The target was a bacterial toxin of the PemK/MazF family, from a type II toxin-antitoxin system.

Target sequence: MPTHGALRRGDVVLVPLPFADLTGSKVRPAVVLSAGPQGPELIIAFITSVLTNRSLRGAEVEISRSDPEFLATGLKSDSLIRTDKLVTLSRTVVSRRLGVTGPATLAKLAAKLRVAFGL

Starting design, a 75-residue minibinder: MDRALIARWYRLPPRRRGRLARRLARRHGVPPEVANRFYAIVYALRSNGIRLTEADERRVLRRAEREYRARRRRR

In silico complex, binder last:
């Protein structure tokens, strides 16, 4: 619907699982890291739920339900953004926008991107 | 490496992006897929306010190459 052309860095979106997965029509949350002005490409980082207590990896950004920016994201549970693997996909495959990340989360994303790429 | 072109990568028409990727690939002896991956990563980093030195860019290229080779080995 109308959100595809308005997607921007920091948007939290639902996207399909990459290829070759026989589990069916699964979607997963992701944060938009970049939206190119010419053509349909988005560069995203996948978000996963924190299901068990485990150590935060160096290239992950935590979004806790206690964070002031959490409610705006539209996420339902404590979550982690994976910055160590960037994915390019068409904005046309986005199911919908859940919400947005705030400035503190975006600052952490930038810091973790440096860690992920050894910068 | 042309930093102005890197900053504009996704603003270029697809044919021009393809030419730059092939030029980078020839210059560094990597497959065009690696060059395309390199540009996508650098563009995303810059979109998030990360400044890259030339040494940083070489590091990103080497990482893209390692990822490509690992996938083709199938482990």

All structures here were modeled, and every effect on binding is a prediction rather than a measurement.

The binder's third helix formed most of the interface. Its I41, A44 and L45 covered a hydrophobic patch made of target I43, L113, F117 and L119, while its N48 hydrogen-bonded to target R9 and the L33 backbone. On one flank, binder R17 formed a salt bridge with target E41. On the other, the fourth helix lay against the target's C-terminal end.

## Mutant 1: R11D

Binder R11, in helix 1, only grazed target P37 and Q38. Our model estimated that R11D boosted binding. The aspartate packed against P37, although binder R59 lost its hydrogen bond to the target G118 backbone. A shorter side chain may have fitted this loop better. R11D became the running best.

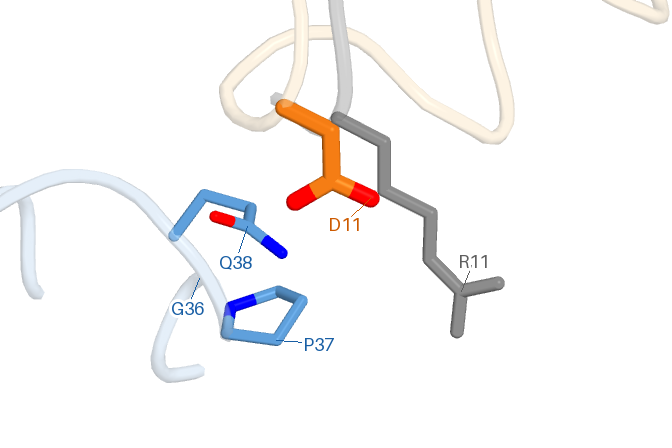
R11D beside target G36, P37 and Q38, with the old side chain gray, the new one orange and target residues blue. The close-ups each come from a single predicted structure, whose polar contacts are dashed; the text goes by what most predictions agree on, which may be fewer bonds.

## Mutant 2: Y10K + S47D + R63E

Binder Y10 lay on target E41 and I43 and hydrogen-bonded to T88. Binder S47 touched target S34, and R63 in helix 4 rested on target F117 while bonding to the D84 and A116 backbones.

This variant was expected to bind far more weakly than the running best. K10 only brushed the target, D47 hydrogen-bonded to S34, and E63 kept only F117. Glutamate cannot donate hydrogen bonds to backbone carbonyls, which may have contributed. The mutant was dropped.

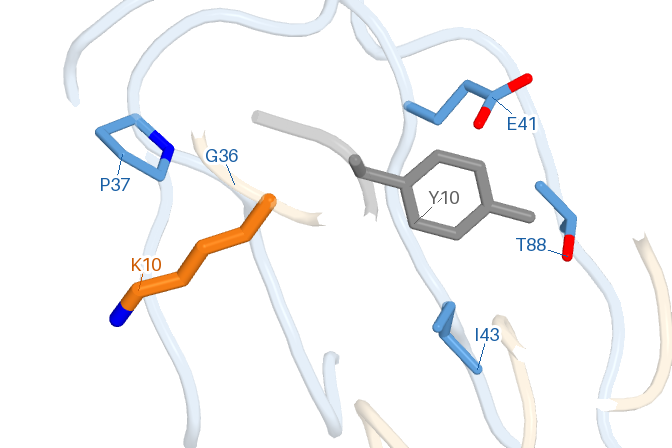
Y10K with target G36, P37, E41, I43 and T88.

## Mutant 3: Y10F + R37Y + R63L

Binder Y10 and R63 held the contacts just described, and R37 in helix 3 bonded to the target L86 backbone. Predicted binding suffered. Y37 preserved that bond, but F10 lacked the hydroxyl for target T88, and L63 retained only its F117 packing. The lost polar contacts may have mattered together. Nothing was kept.

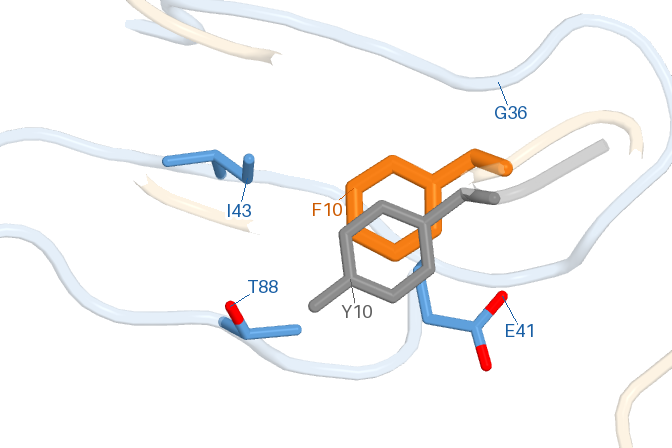
Y10F with target G36, E41, I43 and T88.

## Mutant 4: P14L + A40D + R63H

Binder P14 in helix 2 had no steady contact, A40 in helix 3 skimmed target I43 and T88, and R63 still reached the target backbone beside F117.

The predicted affinity went up. D40 hydrogen-bonded to target T88, H63 stayed on F117 without the backbone bonds, and L14 made no steady contact. The new bond was a plausible source of the gain, though it was not isolated. All three substitutions joined the running best.

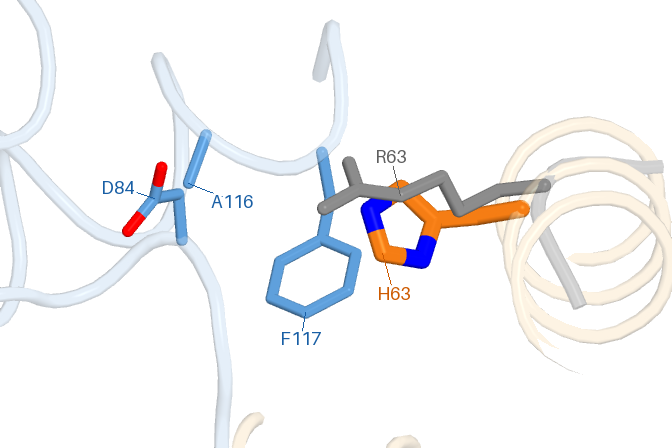
R63H with target D84, A116 and F117.

## Mutant 5: Y10L + D11R + R17F + H63F

Binder Y10 lay on target G36, E41 and I43, and D11 on target P37. Binder R17 paired with target E41, and H63 touched target F117.

Our model estimated that this set greatly diminished binding. F63 still met F117, but L10, R11 and F17 all lacked steady contacts. Phenylalanine cannot replace a salt bridge, and this flank seemed to have loosened. The running best stood.

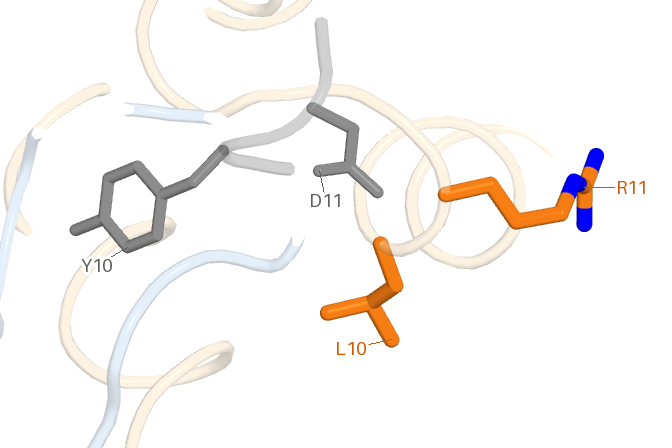
Y10L and D11R, with the old binder laid onto the new pose and no target residue close enough to draw.

## Mutant 6: D11V + R37V + N48H + R59A

Binder D11 touched target P37, and R37 bonded to the target L86 backbone. Binder N48 bonded to target R9 and L33, while R59 grazed target F117 and G118.

Binding was expected to fall steeply relative to the running best. V11 kept P37, but V37 and A59 made no steady contact. H48 held the L33 bond and touched more of the target, yet lost the R9 bond. Extra packing apparently did not repay the missing hydrogen bonds. The mutant was discarded.

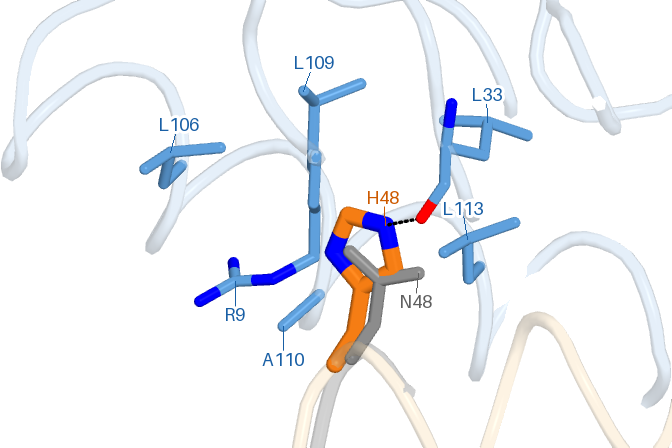
N48H with target R9, L33, L109, A110 and L113.

## Mutant 7: D11E + R37K + I50S + H63M

Binder I50, in the loop after helix 3, leaned on target R114. Binder D11, R37 and H63 met target P37, L86 and F117, respectively.

Modeled binding worsened. E11, K37 and M63 kept their partners, and S50 hydrogen-bonded to R114. However, binder L45 lost target F117, and binder L52 lost target L119, suggesting a less snug hydrophobic seal. None was carried forward.

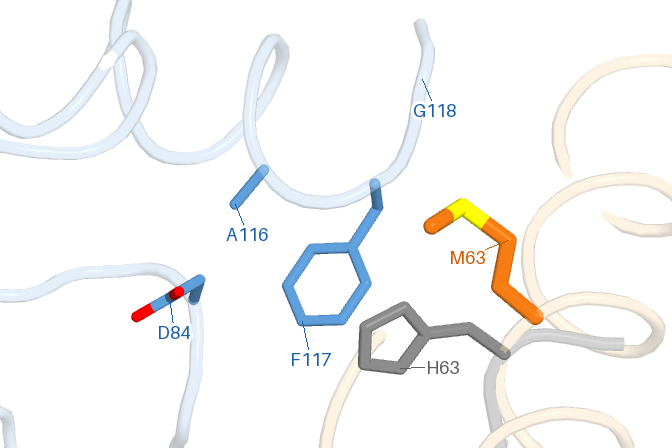
H63M with target D84, A116, F117 and G118.

## Mutant 8: Y10L + D11R + D40A

Binder Y10 and D11 sat along the target's G36 to I43 stretch, and binder D40 bonded to target T88. The affinity prediction pointed down. L10 packed on target S34 and E41 through I43, and R11 on P37, but A40 could not bond to T88. Reversing two earlier substitutions probably gave back some of their benefit. The running best was unchanged.

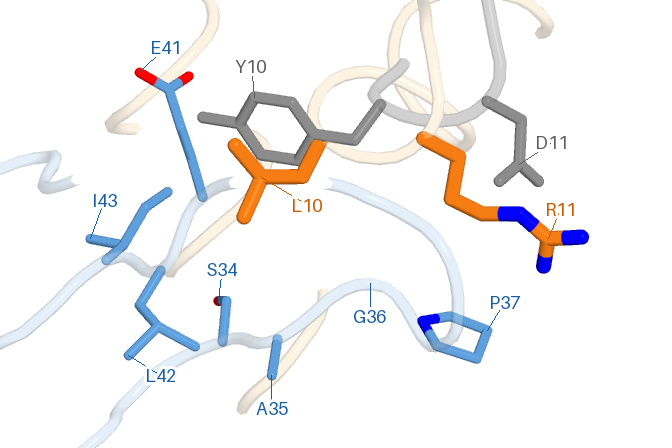
Y10L and D11R with target S34, G36, P37, E41 and I43.

## Mutant 9: Y10G + R17K + N36Y + D56Q

Binder Y10 covered target G36, E41 and I43, and R17 paired with target E41. Binder N36 in helix 3 had no steady partner, while D56 in helix 4 touched target L119.

Our model estimated that the combination strengthened binding. K17 kept the salt bridge, Y36 added a hydrogen bond to E41, and Q56 stayed on L119. G10 made little contact, but binder L14 now packed on target P40 and E41, and binder D11 shifted to target G36 and Q38. Removing the ring may have let this loop settle closer. This mutant became the running best.

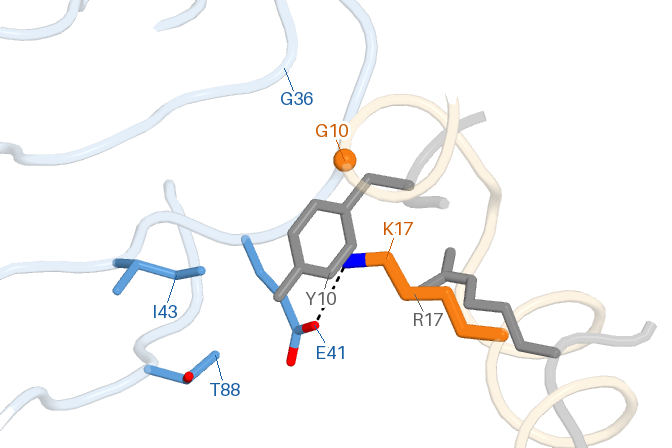
Y10G and R17K with target G36, E41, I43 and T88.

## Mutant 10: G10N + N48Y + L52F

Binder G10 brushed the target loop, N48 bonded to target R9 and L33, and L52 rested on target L119. This variant was expected to bind much less well than the running best.

N10 gained bonds to target S34 and G39, and F52 kept L119. Y48 reached target L106 and A110 but lost the R9 bond, while binder L45 left L119 and binder D11 lost its bond to target Q38. The added bulk may have displaced neighboring contacts. The mutant was rejected.

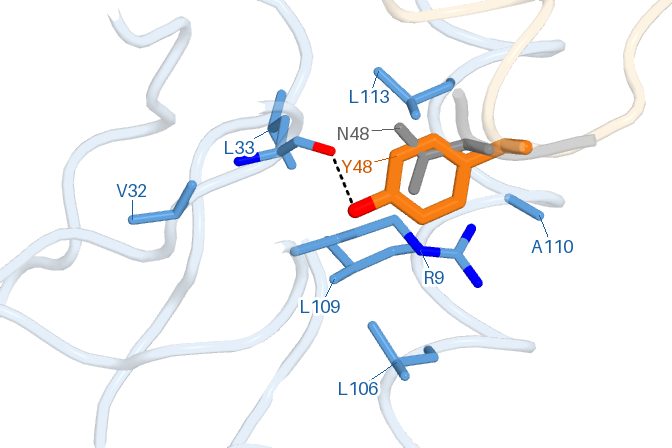
N48Y with target R9, L33, L106, A110 and L113.

## Mutant 11: A70E

Binder A70, late in helix 4, had no steady target contact. Predicted binding was essentially unaffected by A70E. The glutamate found no partner either, so its charge probably lay too far away to matter. Alanine stayed.

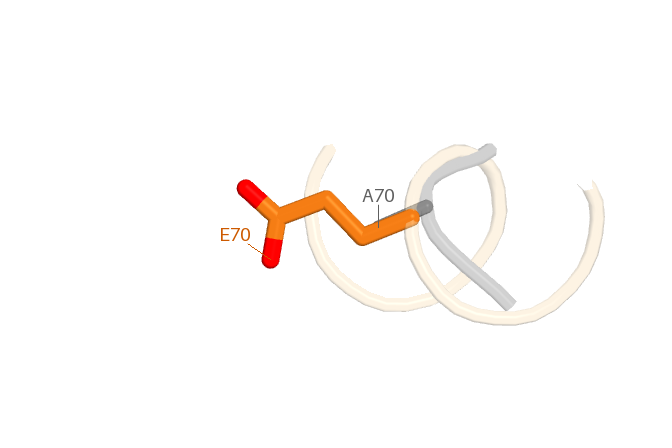
A70E, with no target residue close enough to draw.

## Mutant 12: Y36H + I50T + Q56E

Binder Y36 bonded to target E41, I50 leaned on target R114, and Q56 touched target L119. The computed affinity dropped. T50 added a bond to R114 and E56 kept L119, but H36 scarcely reached E41, and binder S47 lost its backbone bond to target R9. Histidine was probably too short to replace tyrosine. The set was not kept.

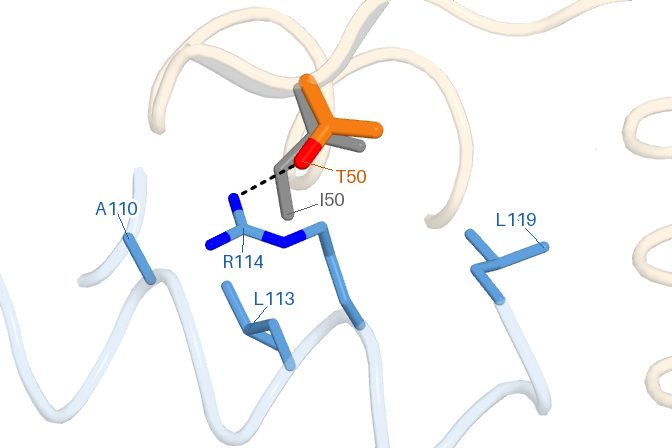
I50T with target A110, L113, R114 and L119.

## Mutant 13: G10D + K17Y + S47M + N48Y

Binder G10 skimmed the target loop and K17 paired with target E41. Binder S47 and N48 both bonded to target R9. Our model estimated that these substitutions sharply reduced binding. The complex could not be placed reliably, so contacts offered no explanation. Removing the lysine's charge while crowding the R9 site was one possible cause. The running best remained.

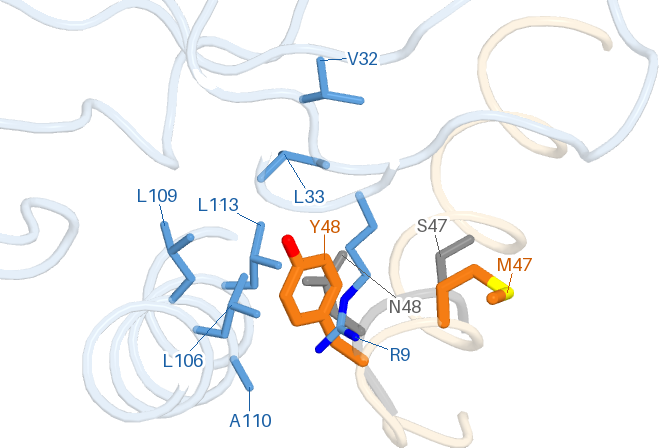
N48Y and S47M with target R9, L33, A110 and L113.

## Mutant 14: R3S + H28V + E65L

Binder R3, H28 and E65, in helices 1, 2 and 4, had no steady target contacts. Binding was expected to stay about level with the running best. The replacements also stayed clear of the target, which likely explained the indifference. They were not adopted.

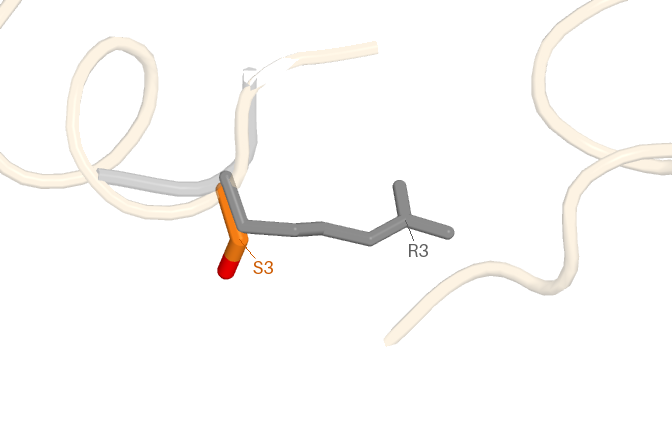
R3S, with no target residue close enough to draw.

## Mutant 15: G10N + N48Q + H63E

Binder G10 grazed the target loop, N48 bonded to target R9 and L33, and H63 rested on target F117. Predicted binding suffered badly. Q48 preserved both bonds and N10 bonded to target S34, whereas E63 lost steady contact. Uncovering F117 may have hurt, but the contacts did not fully explain so large a decline. The mutant was set aside.

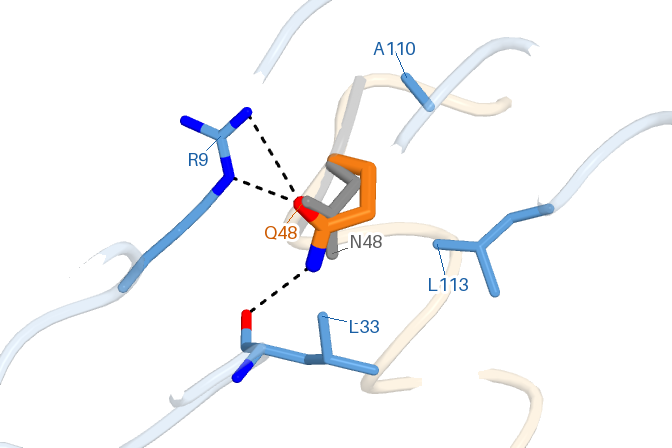
N48Q with target R9, L33, A110 and L113.

## Mutant 16: G10L + S47A + Q56D + H63R

Binder G10 made only glancing contact, and S47 met target R9 and S34. Binder Q56 and H63 touched target L119 and F117, respectively.

The predicted affinity moved down. L10 packed on target S34, A35, E41 and I43, D56 kept L119, and R63 regained its backbone bonds. A47 lost the R9 bond. With so much contact gained, the cause was unclear. The running best held.

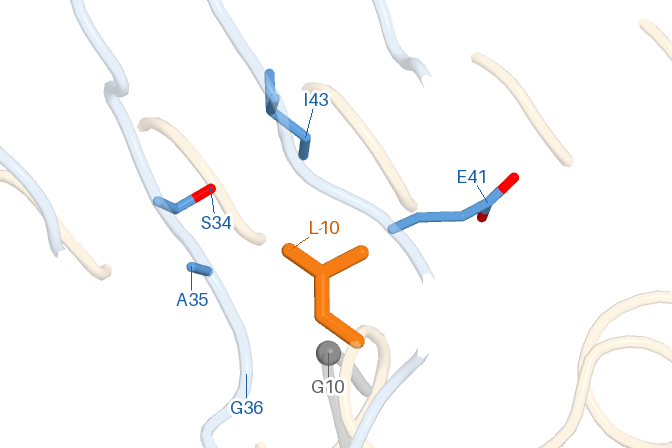
G10L with target S34, A35, G36, E41 and I43.

## Mutant 17: D11I + L14K + K17E

Binder D11 bonded to the target Q38 backbone, L14 packed on target P40 and E41, and K17 paired with E41. Our model estimated that this set severely weakened binding. All three positions lost steady contact, and binder Y36 lost its E41 bond. Repulsion between binder E17 and target E41 probably helped dislodge the flank. The mutant was dropped.

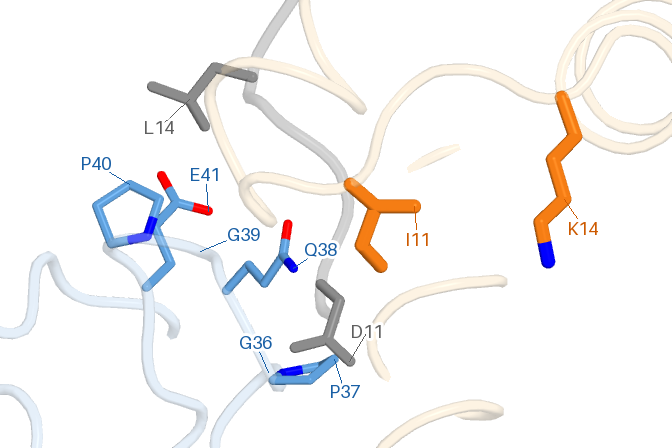
D11I and L14K with target G36 through E41.

## The best design and what the target favors

Mutant 9 was the overall best, with a confidently modeled interface and far stronger predicted binding than the start. It carried Y10G + R11D + P14L + R17K + N36Y + A40D + D56Q + R63H.

Final sequence: MDRALIARWGDLPLRRKGRLARRLARRHGVPPEVAYRFYDIVYALRSNGIRLTEAQERRVLRHAEREYRARRRRR

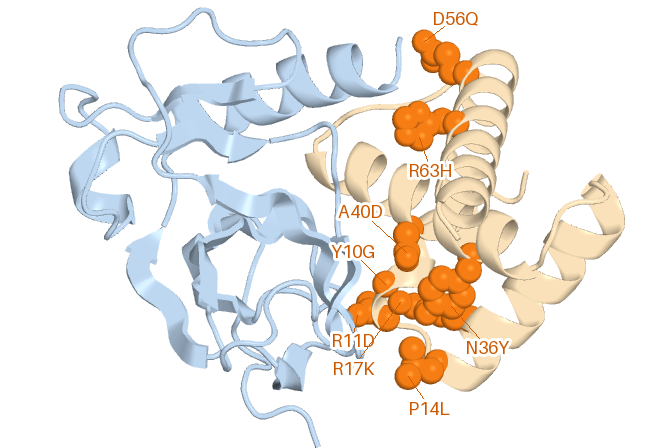
The final complex, with the target pale blue, the binder pale orange and side chains that differ from the start as orange spheres.

The predictions favored a hydrophobic center with polar contacts around it. Binder I41, A44 and L45, which were never varied, covered target I43, L113, F117 and L119, supported by I50, L52 and H63. Binder S47 and N48 engaged target R9, while R37 and D40 supplied hydrogen bonds to target L86 and T88.

Around target E41, the predictions favored a positive residue at binder position 17, a long hydrogen-bond donor at 36 and leucine at 14. Aspartate at 11 suited the adjacent loop, and was the only substitution shown to help on its own. Glycine at 10 apparently left that loop room.

Every mutant that removed the positive charge at 17, enlarged N48, placed glutamate at 63 or made position 50 polar had weaker predicted binding. These substitutions always came with others, so they are best treated as cautions. Changes away from the interface offered no predicted gain.